# Substitutions in a minibinder against an L,D-transpeptidase

The target is an L,D-transpeptidase from Actinomycetes.

Target sequence: MSPCPRTAAACVDLDGNRTWLQSGGRLSYGPVRMSHGKAGWETPRGTFQVTRKVRHEVSRLFNNAPMPYSVYFVGGIAFHEGDPTSASHGCIRLDQPAAATYFDRLHVGDTVVVF

Starting binder sequence: DKSLEEYVEIFKEYAKGEEAEEVFEELKKHGAEELLKRFVEALGDPDEMHKIRKEMERRLIERDPKNKEKYKELIKKLRMQFAGP

All structures and outcomes here come from computation, and none has been measured in an experiment.

## M to L at position 80

Problem: The binder's M80, in helix 5, rests against target P44 and I77, and its backbone hydrogen-bonds to that of G76. With M to L at position 80, would the binder be predicted to hold on more firmly?

Solution: No, about as firmly as before in the model, so the starting design remains the running best. Leucine keeps P44 and the backbone bond but loses I77, which suggests that this contact is dispensable.

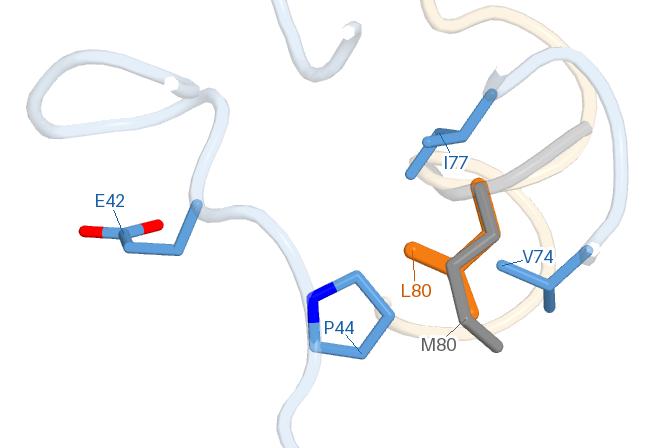
M to L at position 80, with the old side chain in gray, the new one in orange, and target E42, P44, V74 and I77 in blue. The close-ups each come from a single predicted structure, whose polar contacts are dashed; the text counts only contacts that most of the models share.

## R to L at position 79

Problem: R79, in binder helix 5, lies against target W41 and E42, forming a salt bridge with E42 and a hydrogen bond to its backbone. What does R to L at position 79 do to predicted binding?

Solution: It weakens predicted binding and is dropped. Leucine still meets W41 but loses E42, and binder M80 leaves target I77. The likely cause is that a nonpolar side chain cannot replace arginine's charge or hydrogen bonding.

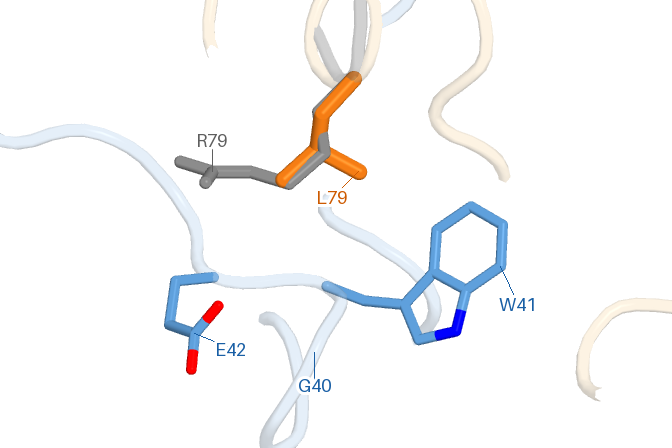
R to L at position 79, with target G40, W41 and E42.

## K to W at position 76

Problem: The binder's K76, also in helix 5, only grazes target P44. Would you estimate that K to W at position 76 improves, impairs or maintains binding?

Solution: It is predicted to impair binding, so lysine stays. Tryptophan makes fuller contact with P44, so the contacts do not explain the setback.

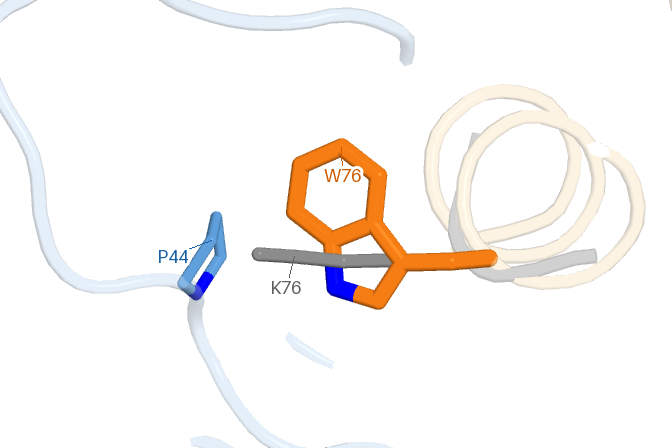
K to W at position 76, with target P44.

## Y to L at position 14

Problem: Y14, in binder helix 1, sits against target L61. Can you tell whether Y to L at position 14 improves or worsens modelled binding?

Solution: Neither; it looks neutral in the model, and the running best stands. Leucine also reaches L61, while binder M49 picks up target F62. The aromatic ring appears unnecessary in this design.

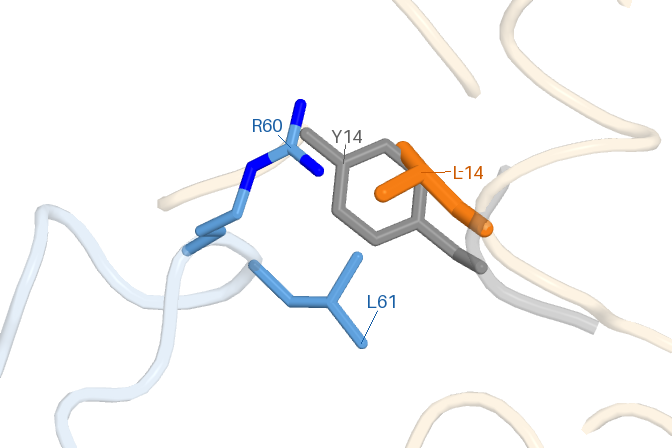
Y to L at position 14, with target R60 and L61.

## Y to V at position 14

Problem: The running best still has Y14 against target L61. Is Y to V at position 14 favourable or unfavourable for predicted binding?

Solution: The prediction is unfavourable, and the variant is set aside. Valine touches L61 too, so the contacts offer no explanation. One possibility is that valine, which branches next to the backbone, suits this helix less well than tyrosine or leucine.

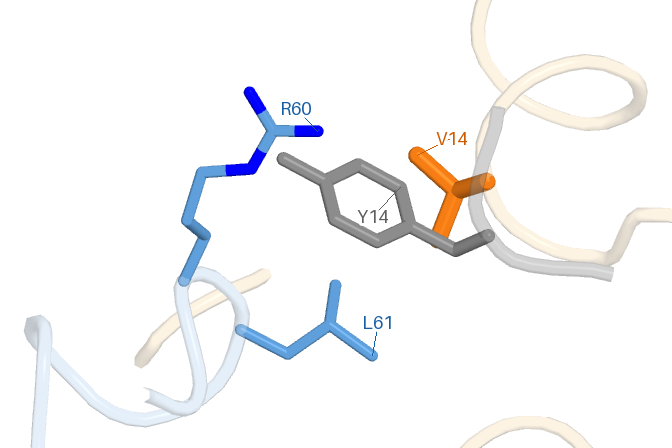
Y to V at position 14, with target R60 and L61.

## P to N at position 46

Problem: P46, in binder helix 4, nestles among the rings of target W41, F62 and H89. Is the variant with P to N at position 46 expected to gain or lose affinity?

Solution: It loses a great deal of predicted affinity, and proline stays. Asparagine retains W41 and F62 but not H89. Binder G44 also loses its hydrogen bonds to target L61 and N63, and binder M49 parts from W41. Proline's rigid, nonpolar ring probably both fits the aromatic surface and holds the preceding loop in position.

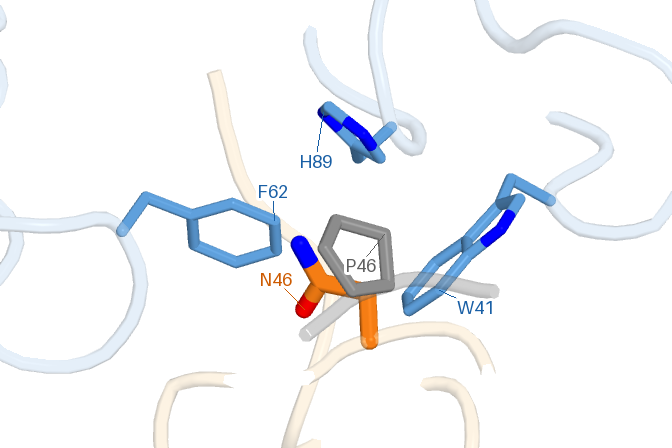
P to N at position 46, with target W41, F62 and H89.

## Y to S at position 14

Problem: Binder Y14 presents a large ring to target L61. Had the binder carried Y to S at position 14, would its modelled grip be firmer?

Solution: No, the modelled grip is about the same, and tyrosine remains. Serine scarcely reaches L61, but binder K16 now lies against target G75 and G76, near the like-charged R52. The new packing may compensate, or the L61 contact may matter little here. Either way, small size alone seems not to explain valine's result.

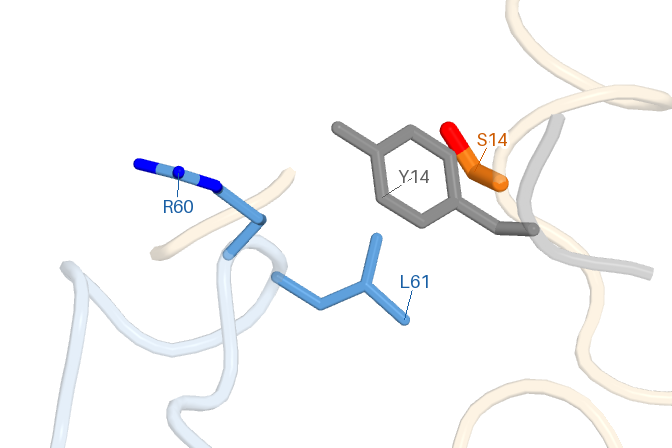
Y to S at position 14, with target R60 and L61.

## H to L at position 50

Problem: H50, in binder helix 4, touches target G40 and W41 and hydrogen-bonds to the G40 backbone. What does H to L at position 50 do to computed binding?

Solution: It strengthens computed binding, and this variant becomes the running best. Leucine covers G40 and W41 without the hydrogen bond, while binder R53 loses contact with W41. A nonpolar side chain probably suits the tryptophan better and costs less to remove from water than histidine does.

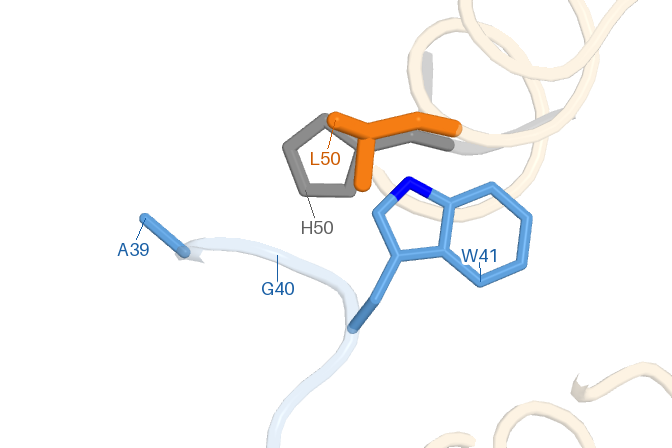
H to L at position 50, with target A39, G40 and W41.

## L to F at position 43

Problem: In the running best, now carrying L50, loop residue L43 leans on target L61. Would you expect L to F at position 43 to improve, impair or maintain binding?

Solution: It is expected to improve binding, so F43 joins L50 in the running best. Phenylalanine keeps the L61 contact, and binder K16 settles against target G75 and G76, near R52. The broad ring may cover L61 more effectively. The same K16 contacts arise in the neutral serine variant at position 14, so they need not be the cause.

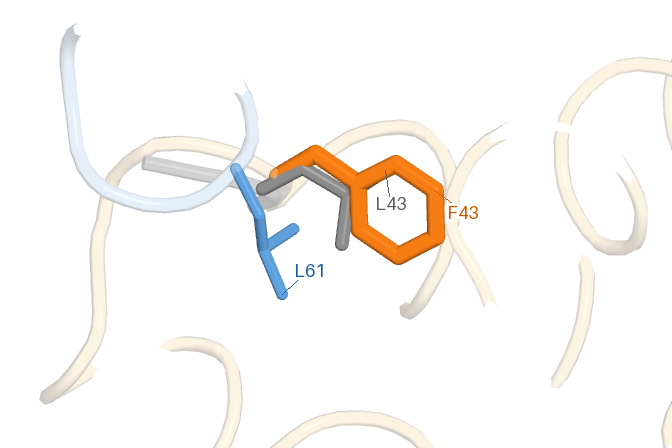
L to F at position 43, with target L61.

## A to S at position 83

Problem: A83, in the binder's C-terminal tail, touches target I77. Does A to S at position 83 improve or worsen predicted binding?

Solution: Neither; the prediction looks neutral, and alanine is retained. Serine meets I77 as well, and its hydroxyl gains no hydrogen bond to the target. It is probably small enough to occupy the same space.

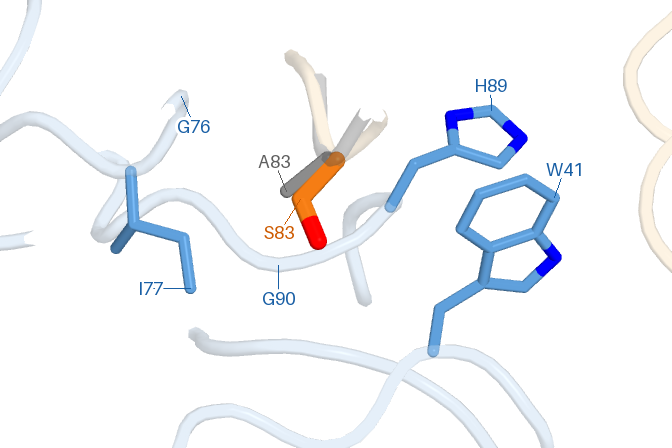
A to S at position 83, with target W41, G76, I77, H89 and G90.

## F to I at position 43

Problem: The binder's F43 rests on target L61. Is F to I at position 43 favourable or unfavourable for modelled binding?

Solution: It is unfavourable in the model, so phenylalanine stays. Isoleucine still touches L61, and binder M80 gains target I77. However, binder Y14 loses a hydrogen bond that it makes to target R60 in the running best, and binder K16 withdraws from target G75 and R52. The smaller, branched side chain may alter how this side of the binder sits.

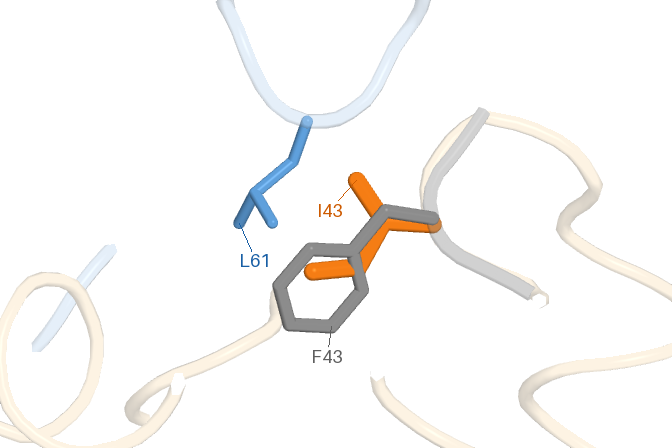
F to I at position 43, with target L61.

## P to T at position 85

Problem: P85 ends the binder, touching target S59, F62 and M67 while its backbone hydrogen-bonds with H89. Does the variant with P to T at position 85 gain or lose predicted affinity?

Solution: It loses predicted affinity and is discarded. Threonine keeps F62, M67 and the H89 bonds and adds a hydrogen bond to target H80, but lets go of S59. The added bond apparently cannot make up for proline's shape and rigidity.

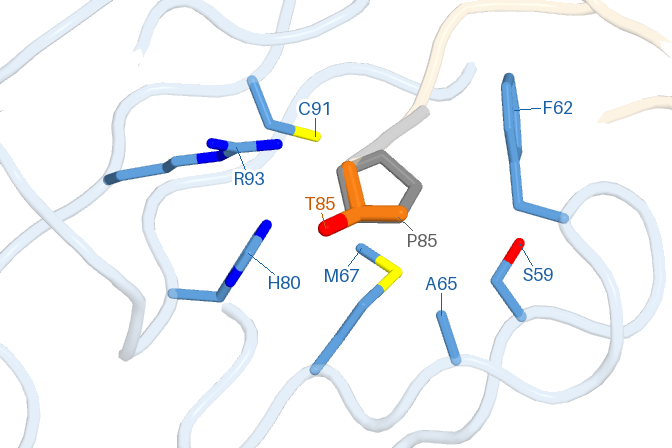
P to T at position 85, with target S59, F62, A65, M67, H80, C91 and R93.

## F to M at position 43

Problem: Binder F43 offers target L61 an aromatic surface. With F to M at position 43, would the binder be expected to hold the target more firmly?

Solution: No, less firmly by prediction, and the running best is unchanged. Methionine reaches L61, but target R60 loses its salt bridge with binder E13, along with its hydrogen bond and packing with binder Y14. A flexible chain may support these surrounding contacts less well than a stiff, nonpolar ring.

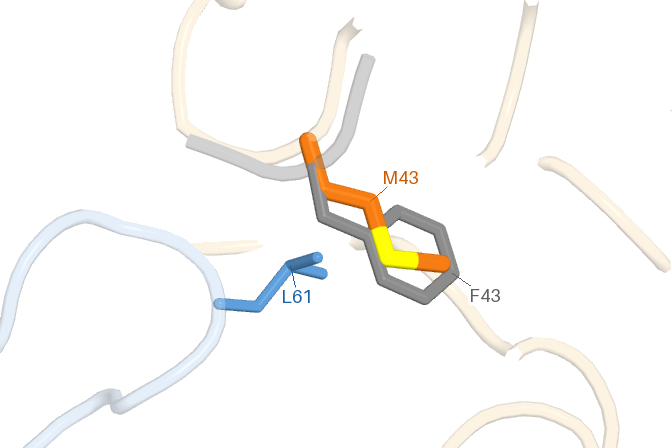
F to M at position 43, with target L61.

## F to H at position 43

Problem: The contact between binder F43 and target L61 is nonpolar. What does F to H at position 43 do to computed binding?

Solution: It greatly weakens computed binding and is not kept. Histidine touches L61 and hydrogen-bonds to target N63, while binder G44 loses its own bond to N63. The hydrogen bonds from binder Y14 to target R60 and from binder G84 to target G90 also disappear, although binder M49, M80 and P85 gain contacts. A ring alone is evidently insufficient, and a polar one may compete with the loop's backbone for N63.

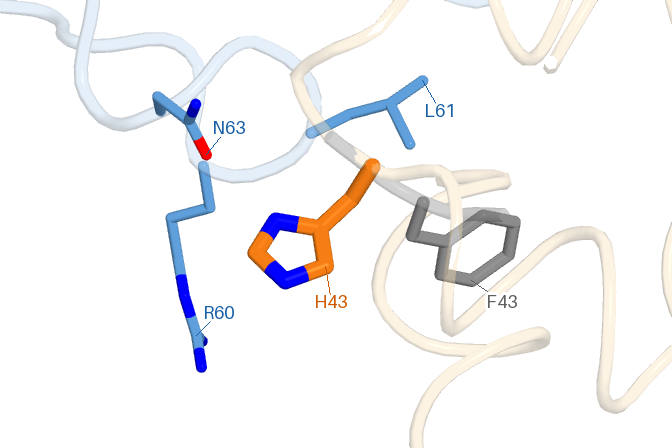
F to H at position 43, with target R60, L61 and N63.

## R to E at position 53

Problem: R53, in binder helix 4, hydrogen-bonds to the backbone of target G40. Would you estimate that R to E at position 53 improves, impairs or maintains binding?

Solution: It is predicted to impair binding, so arginine stays. Glutamate merely brushes G40, and binder R79 bonds to that backbone instead, giving up its packing and hydrogen bond with target E42. The likely reason is that a carboxylate cannot donate a hydrogen bond to a backbone carbonyl.

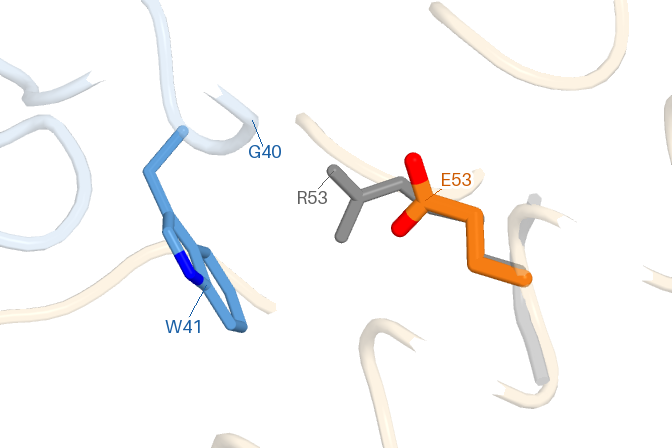
R to E at position 53, with target G40 and W41.

## A to K at position 83

Problem: In the binder's tail, the methyl group of A83 lies beside target I77. Can you tell whether A to K at position 83 improves or worsens modelled binding?

Solution: It worsens modelled binding sharply, and alanine remains. Lysine leaves I77 for target E57, S59 and M67, forming a salt bridge with E57 and a hydrogen bond to the V58 backbone. Binder K16 comes away from target G75, G76 and R52. Since serine is tolerated, lysine is probably too long for the original space and shifts the binder's pose.

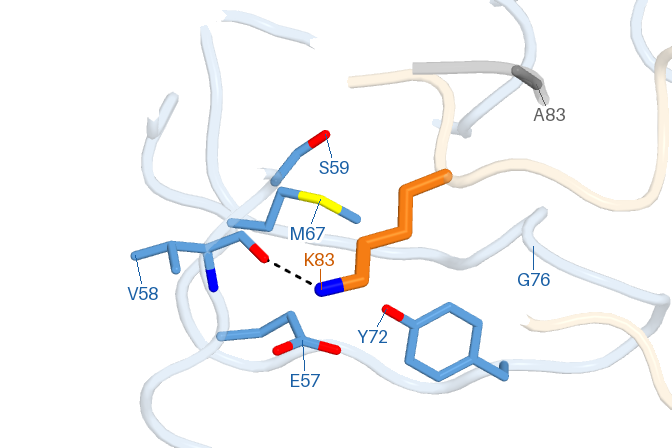
A to K at position 83, with the old binder laid onto the new pose and target E57, V58, S59, M67, Y72 and G76.

## The resulting design

The overall best combines H to L at position 50 with L to F at position 43, and it is predicted to bind far better than the starting design, with a confidently modelled interface.

Final binder sequence: DKSLEEYVEIFKEYAKGEEAEEVFEELKKHGAEELLKRFVEAFGDPDEMLKIRKEMERRLIERDPKNKEKYKELIKKLRMQFAGP

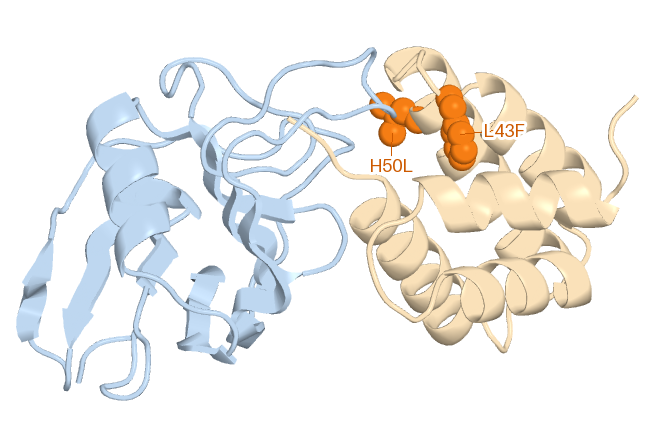
The whole final complex, with the target in pale blue, the binder in pale orange and the side chains that differ from the start as orange spheres.

## What this target wants from a binder

The predictions favour nonpolar cover for target W41, L61 and F62, supplied by the binder's phenylalanine at 43, proline at 46 and leucine at 50. Beside that patch, they favour arginines at 53 and 79, which donate hydrogen bonds to the backbone of target G40 and E42.

They also favour preserving the backbone bonds from binder G44 to target L61 and N63, and from the binder's tail to target H89, G90 and C91, with a small residue at 83 and proline at 85. Binder position 80 tolerates leucine, and position 14 tolerates leucine or serine, at least in the starting design.

The substitutions most worth avoiding in the models are histidine at 43, asparagine at 46 and lysine at 83. Smaller penalties follow valine at 14, isoleucine or methionine in place of F43, glutamate at 53, tryptophan at 76, leucine at 79 and threonine at 85. In these predictions, a new hydrogen bond or salt bridge does not rescue a substitution that disturbs the existing fit.